# Nanobody mutations at a strand-and-loop site on Peptidase S24

The target is Peptidase S24 from a Holosporales bacterium, possibly a single domain of the protein.

Target sequence: MSDQNTPLFQSILSSSFVTKTGADSHQALDLNKLLMPHPITTFFVRVQSDAMICDNINKEDILIVDKSLTPKHNDIIIAILDGEQLVRRLIKEKDHIFLSSNGGKDLRPIEEDSDFSVWGVVTYIIHKVSS

The binder is a 125-residue nanobody (VHH).

Starting sequence: QVQLVETGGGLVQTGGSLRLSCKASGRINEDYHMGWFRQAPGKERDFVAKISGSGEDTTYADSVKGRFTISRDNASNMVYLLMNNLKPEDTAVYYCAAHTIYQMRFTDPNNIPYWGQGTQVTVSS

This is the structural model for those sequences.
Amino acid sequence: MSDQNTPLFQSILSSSFVTKTGADSHQALDLNKLLMPHPITTFFVRVQSDAMICDNINKEDILIVDKSLTPKHNDIIIAILDGEQLVRRLIKEKDHIFLSSNGGKDLRPIEEDSDFSVWGVVTYIIHKVSS
Amino acid sequence: QVQLVETGGGLVQTGGSLRLSCKASGRINEDYHMGWFRQAPGKERDFVAKISGSGEDTTYADSVKGRFTISRDNASNMVYLLMNNLKPEDTAVYYCAAHTIYQMRFTDPNNIPYWGQGTQVTVSS
Repeated sequence: MSDQNTPLFQSILSSSFVTKTGADSHQALDLNKLLMPHPITTFFVRVQSDAMICDNINKEDILIVDKSLTPKHNDIIIAILDGEQLVRRLIKEKDHIFLSSNGGKDLRPIEEDSDFSVWGVVTYIIHKVSS
Repeated sequence: QVQLVETGGGLVQTGGSLRLSCKASGRINEDYHMGWFRQAPGKERDFVAKISGSGEDTTYADSVKGRFTISRDNASNMVYLLMNNLKPEDTAVYYCAAHTIYQMRFTDPNNIPYWGQGTQVTVSS
């Protein structure tokens, strides 16, 4: 266990993650390939609310959202509910849908007659730590 | 591509029974509510019955409650409508319908994304 700490950390920070400008400018798009495997259906959404702070989604974070994905239990999604766009955790119990926020303190069941849709599935959270 | 194909329609006498079947293909699975609508001549398409993706919850129009039974078999991707004690007013084209659990209400036909071609049920006196 201890003899793998350094190699794992260095592998995560390897030059394969760092985009090289100049001779390898096409490889500068590796983040694009990693983050946007379906670029036509991928969108960026800026978080406007603190409702999901307990799920490590802060106000002003950038969410990478893929509209082509079918949501699964525990996915973070962009939901449209009664005309409002919301960032929520999807809770699926068989065919019953709940939207979770505030660390699970707010668990809202979705009735079948609700004006509800999943707009897209959040695949990444981009959090800027320094300006 | 999603496709819904209905079978089992036909001519039956008042008081008789029919069972309609709907084979779903493509992306239709347990994450879809499924159901039946019908359209009588000169009338709009009306809700008949729906069954939840898991098969555990069913809803019926008042006019068919107690006479019709909806069921589904997710292993074979089949949905059934057993129609007992048929009446002349049940005469219509019956349509299979599907709607994902992640979007839109099922009972509003204008919001249903997937429809079958329909099967005629005629109830004679």

The target site includes strand residues Leu90, Lys92, Ile97 and Phe116 to Val118, with loops bearing Pro71, Lys94, Asp95 and the acidic stretch from Glu111 to Asp115. Both chains are numbered sequentially, without an antibody scheme. All structures and binding effects are model predictions, and experiments might show otherwise. Each candidate mutates the baseline, the best nanobody so far, and is compared with it.

## S52T + I101M + M104K

The starting nanobody has no reliable placement, so Ser52 in CDR2 and Ile101 and Met104 in CDR3 have no assignable contacts. Predicted affinity rises, and all three mutations enter the baseline.

Thr52 hydrogen-bonds to target Asp95, and Met101 lies against target Lys92, Asp95 and Ile97. Lys104 forms a salt bridge with target Glu112 and a backbone hydrogen bond with target Phe116. A cation plausibly suits this acidic loop, although no mutation is isolated.

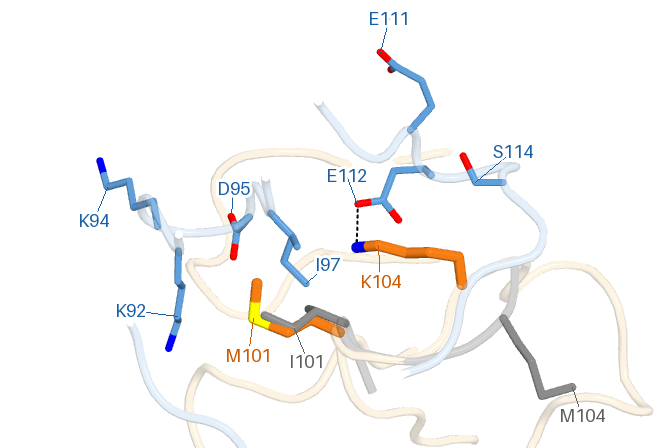
M104K and I101M near target Lys92, Asp95, Ile97 and Glu112, with old side chains gray, new ones orange and target residues blue. Each close-up shows one of several predicted models, with close polar atoms joined by dashes; some don't hold up in repeat predictions, and the text doesn't count them.

## H99Q + Y102F

In CDR3, His99 has no persistent contact, while Tyr102 rests on target Pro71, Leu90, Ile97 and Val118. The pair raises predicted affinity and is retained.

Gln99 also stays clear of the target. Phe102 keeps the ring's contacts and its backbone bond to target Val118, adding target Lys92. This largely nonpolar patch may prefer a ring without a hydroxyl, but Gln99 could contribute indirectly.

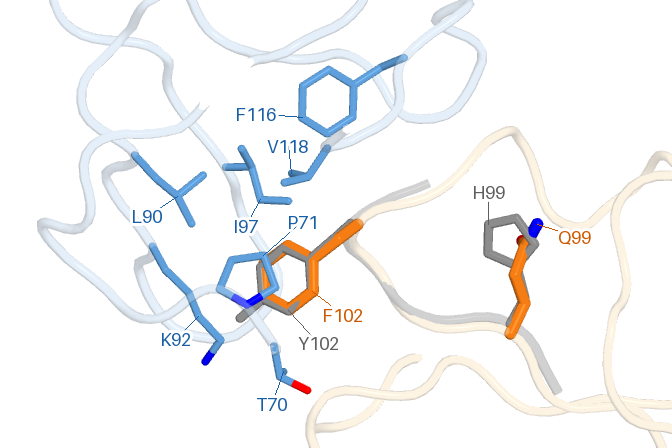
Y102F and H99Q, with target Pro71, Leu90, Ile97 and Val118.

## T52Y

Binder Thr52 touches and hydrogen-bonds to target Asp95. With tyrosine, predicted affinity is essentially unchanged, so the baseline stands.

Tyr52 loses the bond but spans target Asp95 and Glu112, and the added surface may compensate.

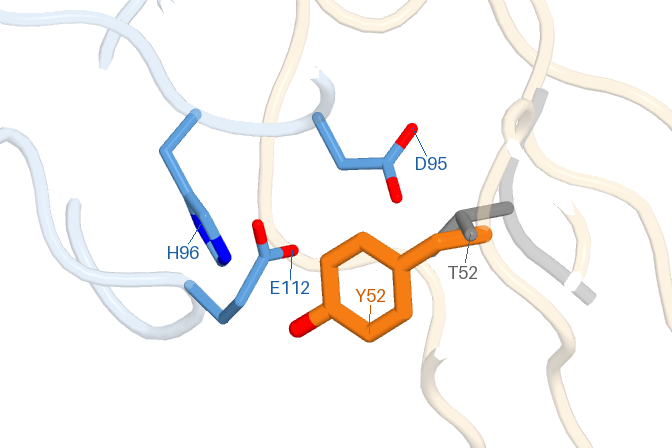
T52Y beside target Asp95, His96 and Glu112.

## G53R + S54R

In CDR2, Gly53 grazes target Asp95, and Ser54 hydrogen-bonds to it through backbone and side chain. Predicted affinity falls, and the pair is discarded.

Arg53 gains a salt bridge with Asp95 but approaches target Lys92, while Arg54 sits near target Lys94. The serine's bonds disappear, as does binder Glu56's salt bridge with Lys94. These losses and like-charge repulsion probably outweigh the gain.

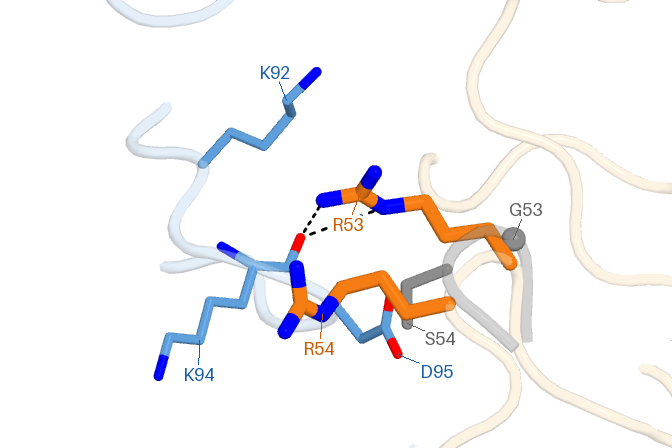
S54R and G53R among target Lys92, Lys94 and Asp95.

## F102Y + R105I

Binder Phe102 occupies the nonpolar patch, and Arg105 in CDR3 touches target Asp113. This candidate lowers predicted affinity and is dropped.

Tyr102 keeps the same partners, and Ile105 lies along target Glu112 to Ser114. Removing a cation from the acidic loop may be costly, as may restoring the hydroxyl.

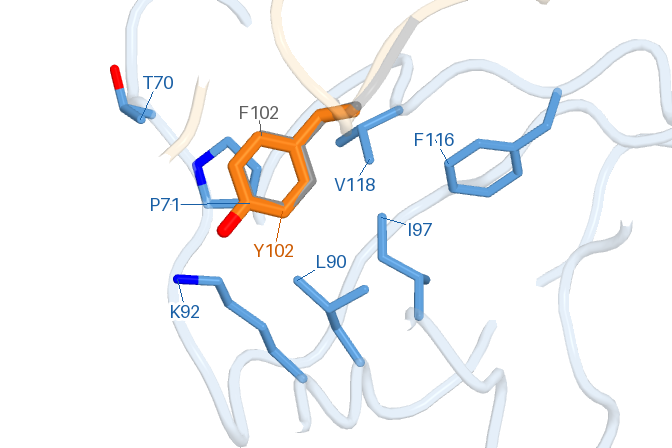
F102Y, with target Pro71, Leu90, Ile97 and Val118.

## M101I + F102Y + Q103E

Binder Met101 contacts target Lys92, Asp95 and Ile97, Phe102 covers the patch, and Gln103 skims target Phe116 to Val118. Predicted affinity falls, leaving the baseline in place.

Ile101 loses target Asp95, Tyr102 loses target Lys92 and the backbone bond to Val118, and Glu103 only brushes Phe116. CDR3 appears less well seated against the strand.

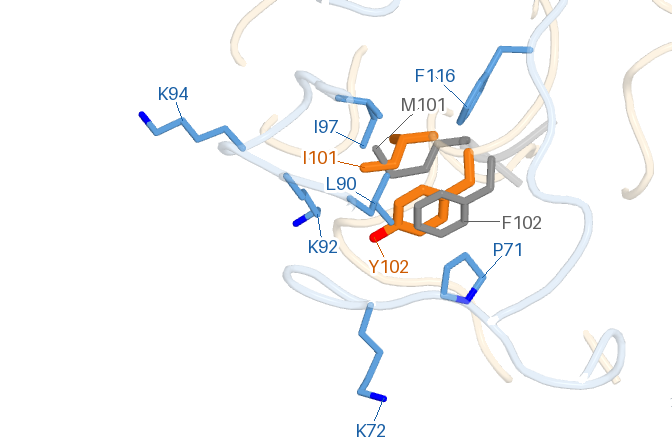
F102Y and M101I near target Pro71, Leu90, Lys92 and Ile97.

## Q103R

Binder Gln103 makes only glancing contact with target Phe116 to Val118. Arginine raises predicted affinity and joins the baseline.

Arg103 lies against target Ser117, and binder Lys104 trades a salt bridge with target Asp115 for one with Glu112, also touching Ile110. The long, positive side chain may help settle CDR3 beside the acidic loop.

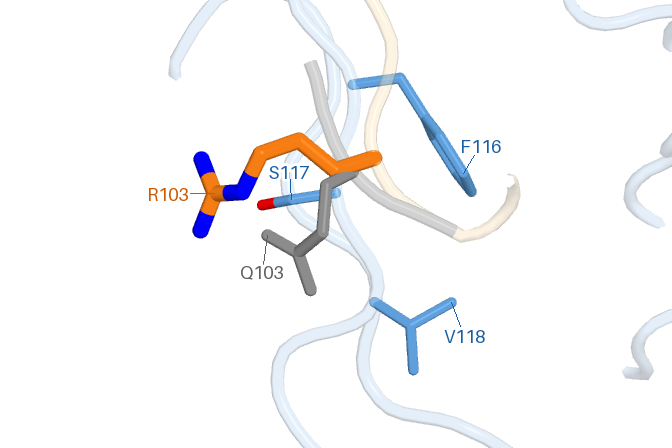
Q103R alongside target Phe116, Ser117 and Val118.

## K50N + R103T

Lys50 in CDR2 forms a salt bridge with target Glu112, and binder Arg103 rests on target Ser117. Predicted affinity falls, so neither mutation is kept.

Thr103 still touches Ser117, but Asn50 has no lasting contact. The lost salt bridge and reduced positive charge are likely causes.

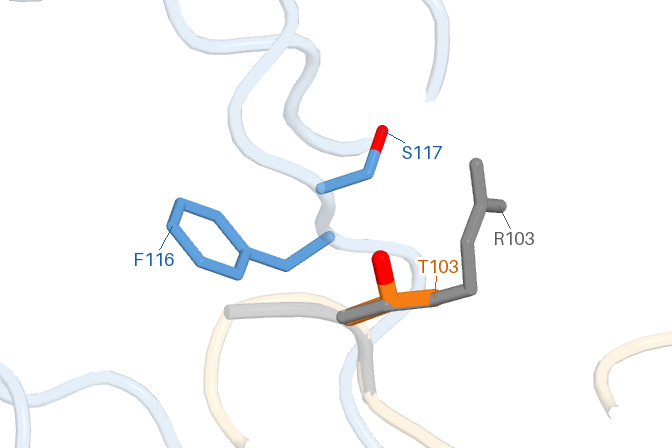
R103T next to target Phe116 and Ser117.

## E30N + R105G

Glu30 in CDR1 grazes target Asp95. Binder Arg105 now runs along target Asp113 to Asp115, with a salt bridge to Asp115 and a backbone bond to Glu112. The candidate is rejected as predicted affinity falls.

Asn30 remains marginal, whereas Gly105 gives up both bonds and most contact, making it the likelier cause.

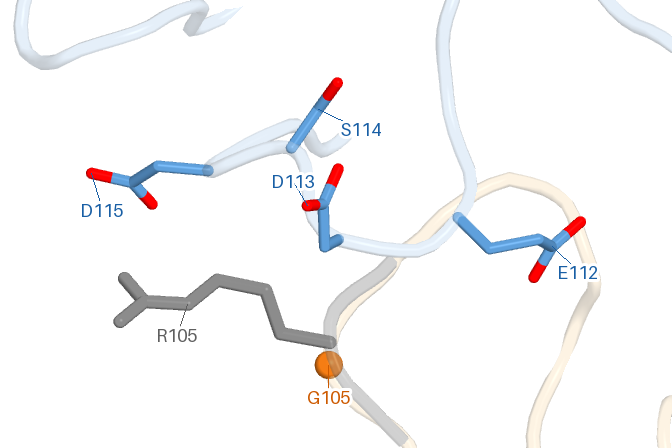
R105G beside the target loop from Glu112 to Asp115.

## T52G + G53S + E56M

Binder Thr52 and the Gly53 backbone hydrogen-bond to target Asp95, while Glu56 pairs with target Lys94. Together the mutations lower predicted affinity and are set aside.

Ser53 adds a side-chain bond to Asp95, but Gly52 loses its bond and Met56 makes no sustained contact. The gain apparently cannot cover these losses.

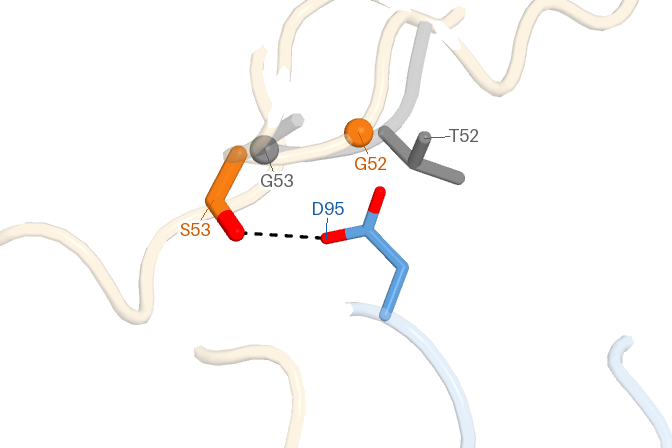
G53S and T52G around target Asp95.

## D31N + G55F + R105K

Asp31 in CDR1 forms a salt bridge with target Lys92, binder Gly55 brushes target Asp95, and Arg105 follows the acidic loop. Predicted affinity falls sharply, and the baseline stands.

Phe55 gains contact with target Lys94 to His96, but binder Asn31, Lys105 and Glu56 all lack the baseline's salt bridges. Their combined loss probably dominates.

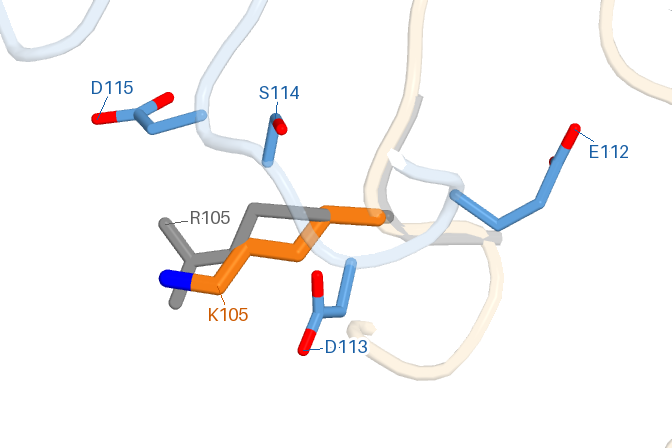
R105K, with target Glu112, Asp113, Ser114 and Asp115.

## E56S + F102Y + K104G

Binder Glu56 pairs with target Lys94, Phe102 fills the patch, and Lys104 contacts target Ile110, Glu112 and Phe116. Predicted affinity holds steady, and the mutations are not adopted.

Both salt bridges vanish, although Gly104 keeps the backbone bond to Phe116. New hydrogen bonds may compensate: binder Ser56 to target Asp95, binder Tyr102 to the target Pro71 backbone, and binder Thr59 to target Glu112.

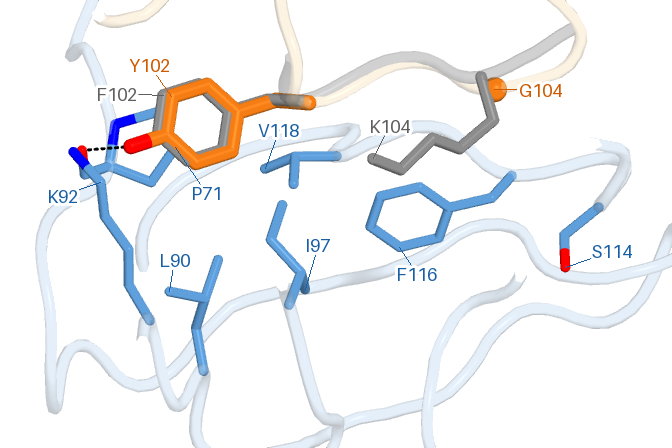
F102Y and K104G, with target Pro71, Ile97, Phe116 and Val118.

## M101Q + R103S

Binder Met101 rests on target Lys92, Asp95 and Ile97, and Arg103 on target Ser117. A steep fall in predicted affinity rules this candidate out.

No dependable pose remains. A polar amide may suit Ile97 poorly, and serine lacks arginine's reach and charge, but the effects cannot be separated.

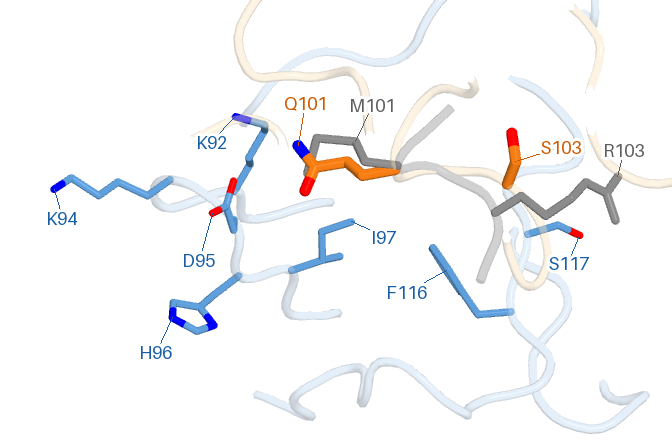
M101Q and R103S, with target Lys92, Asp95, Ile97 and Ser117.

## T52S + D57L

In CDR2, Thr52 hydrogen-bonds to target Asp95, and Asp57 places a like charge near it. Predicted affinity rises, giving a new baseline.

Ser52, the original residue, preserves the bond, while Leu57 only skims target Asp95 and His96. Relief of repulsion is the likeliest explanation. Binder Arg105 also exchanges its salt bridge with target Asp115 for a hydrogen bond to the Asp113 backbone.

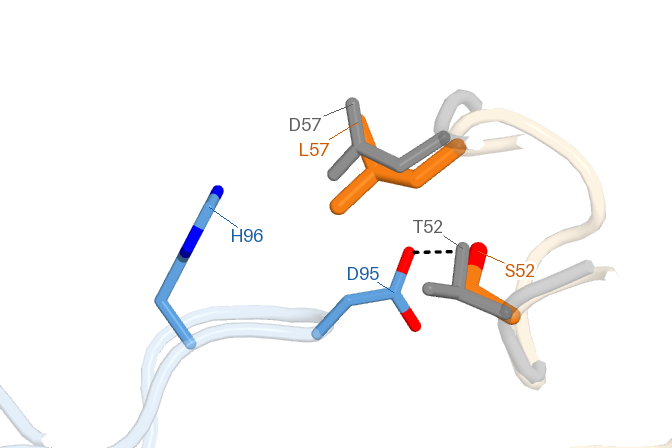
T52S and D57L near target Asp95 and His96.

## H33A + M34L + T107S

In CDR1, His33 grazes target Glu112. Neighboring Met34 and CDR3's Thr107 make no persistent contact. The combination raises predicted affinity and is carried forward.

None of the new residues steadily touches the target, and binder Arg105 loses contact with target Ser114. The contacts do not explain the gain.

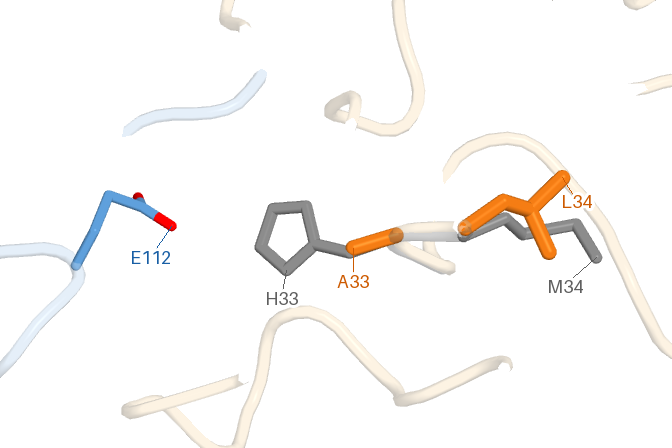
H33A and M34L, with target Glu112.

## D31N + S54K + R105Q

Binder Asp31 pairs with target Lys92, Ser54 touches target Lys94 and bonds to Asp95, and Arg105 bonds to the acidic loop's backbone. Predicted affinity falls steeply, and the candidate is discarded.

The nanobody can no longer be placed with confidence. The mutations probably weaken separate anchors at once, and Lys54 may repel target Lys94.

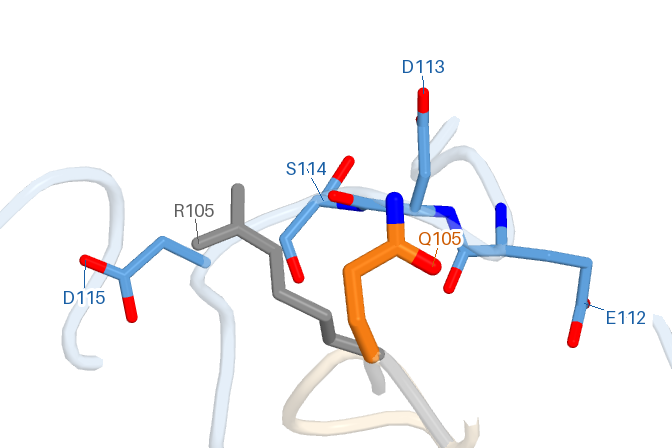
R105Q laid onto the baseline's pose beside target Glu112 to Asp115.

## S52R + F102D + K104R

Binder Ser52 bonds to target Asp95, Phe102 covers the patch, and Lys104 pairs with target Glu112. The result is a large fall in predicted affinity, so the baseline remains.

Arg52 and Arg104 both form salt bridges with Glu112, but Asp102 loses target Leu90, Lys92 and Ile97. Replacing the ring with a short, charged group in nonpolar surroundings is probably the main cost.

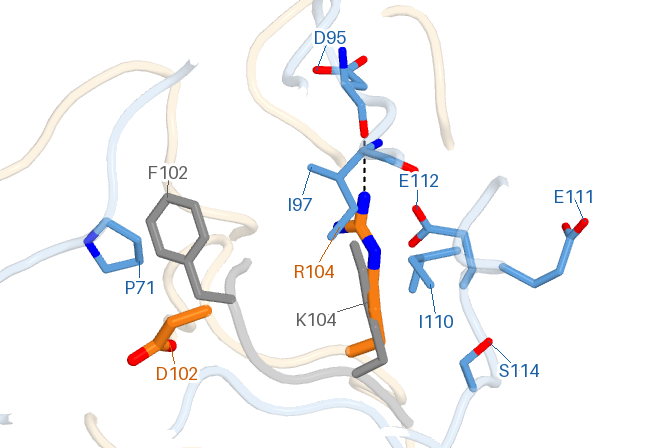
K104R and F102D, with target Pro71, Ile97, Ile110 and Glu112.

## S52I

Binder Ser52 touches and hydrogen-bonds to target Asp95. Isoleucine sharply lowers predicted affinity and is not kept.

No reliable pose is found. Since tyrosine is tolerated in an earlier baseline, neither bulk nor the missing bond alone explains this. A branched, wholly nonpolar side chain may crowd the carboxylate without offering compensating contacts.

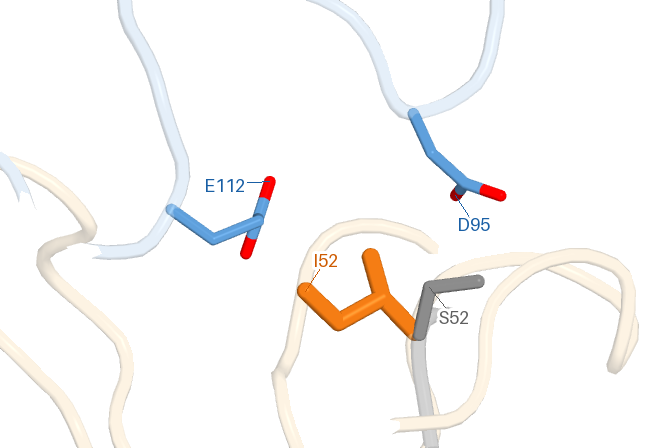
S52I laid onto the baseline's pose near target Asp95 and Glu112.

## The final design

The best design is the baseline established by H33A + M34L + T107S, which also carries D57L, H99Q, I101M, Y102F, Q103R and M104K. Its predicted affinity is far above that of the starting nanobody, and its modelled interface is confident.

Final sequence: QVQLVETGGGLVQTGGSLRLSCKASGRINEDYALGWFRQAPGKERDFVAKISGSGELTTYADSVKGRFTISRDNASNMVYLLMNNLKPEDTAVYYCAAQTMFRKRFSDPNNIPYWGQGTQVTVSS

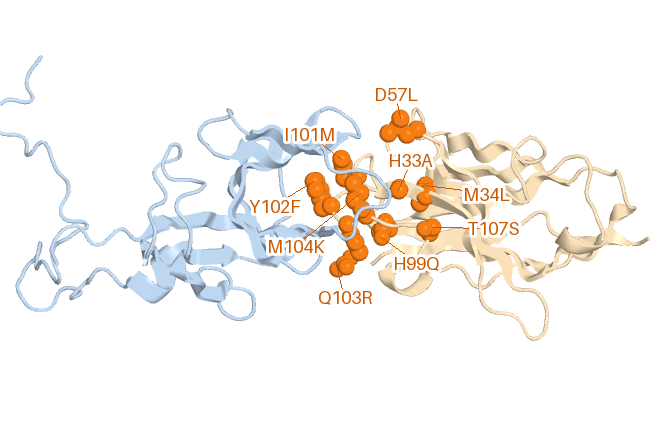
The final complex, with the target pale blue, the binder pale orange and side chains that differ from the start as orange spheres.

## What the predictions favor at this site

The predictions favor a CDR3 that covers the nonpolar patch and pairs its backbone with target Phe116 and Val118. Binder position 101 suits a flexible, nonpolar methionine, and 102 an aromatic ring, preferably phenylalanine. Long cations are favored at 103 to 105, beside the strand and acidic loop, although Lys104 appears replaceable when other bonds form.

In CDR2, small Ser52, Gly53 and Ser54 hydrogen-bond to target Asp95, with an uncharged residue favored at 57. Binder Asp31, Lys50 and Glu56 complement target Lys92, Glu112 and Lys94, respectively.

The clearest substitution to avoid is isoleucine at binder position 52. Evidence from combined mutations also argues against cations at 53 and 54, aspartate at 102, glutamine at 101, and replacing Asp31, Arg103 or Arg105.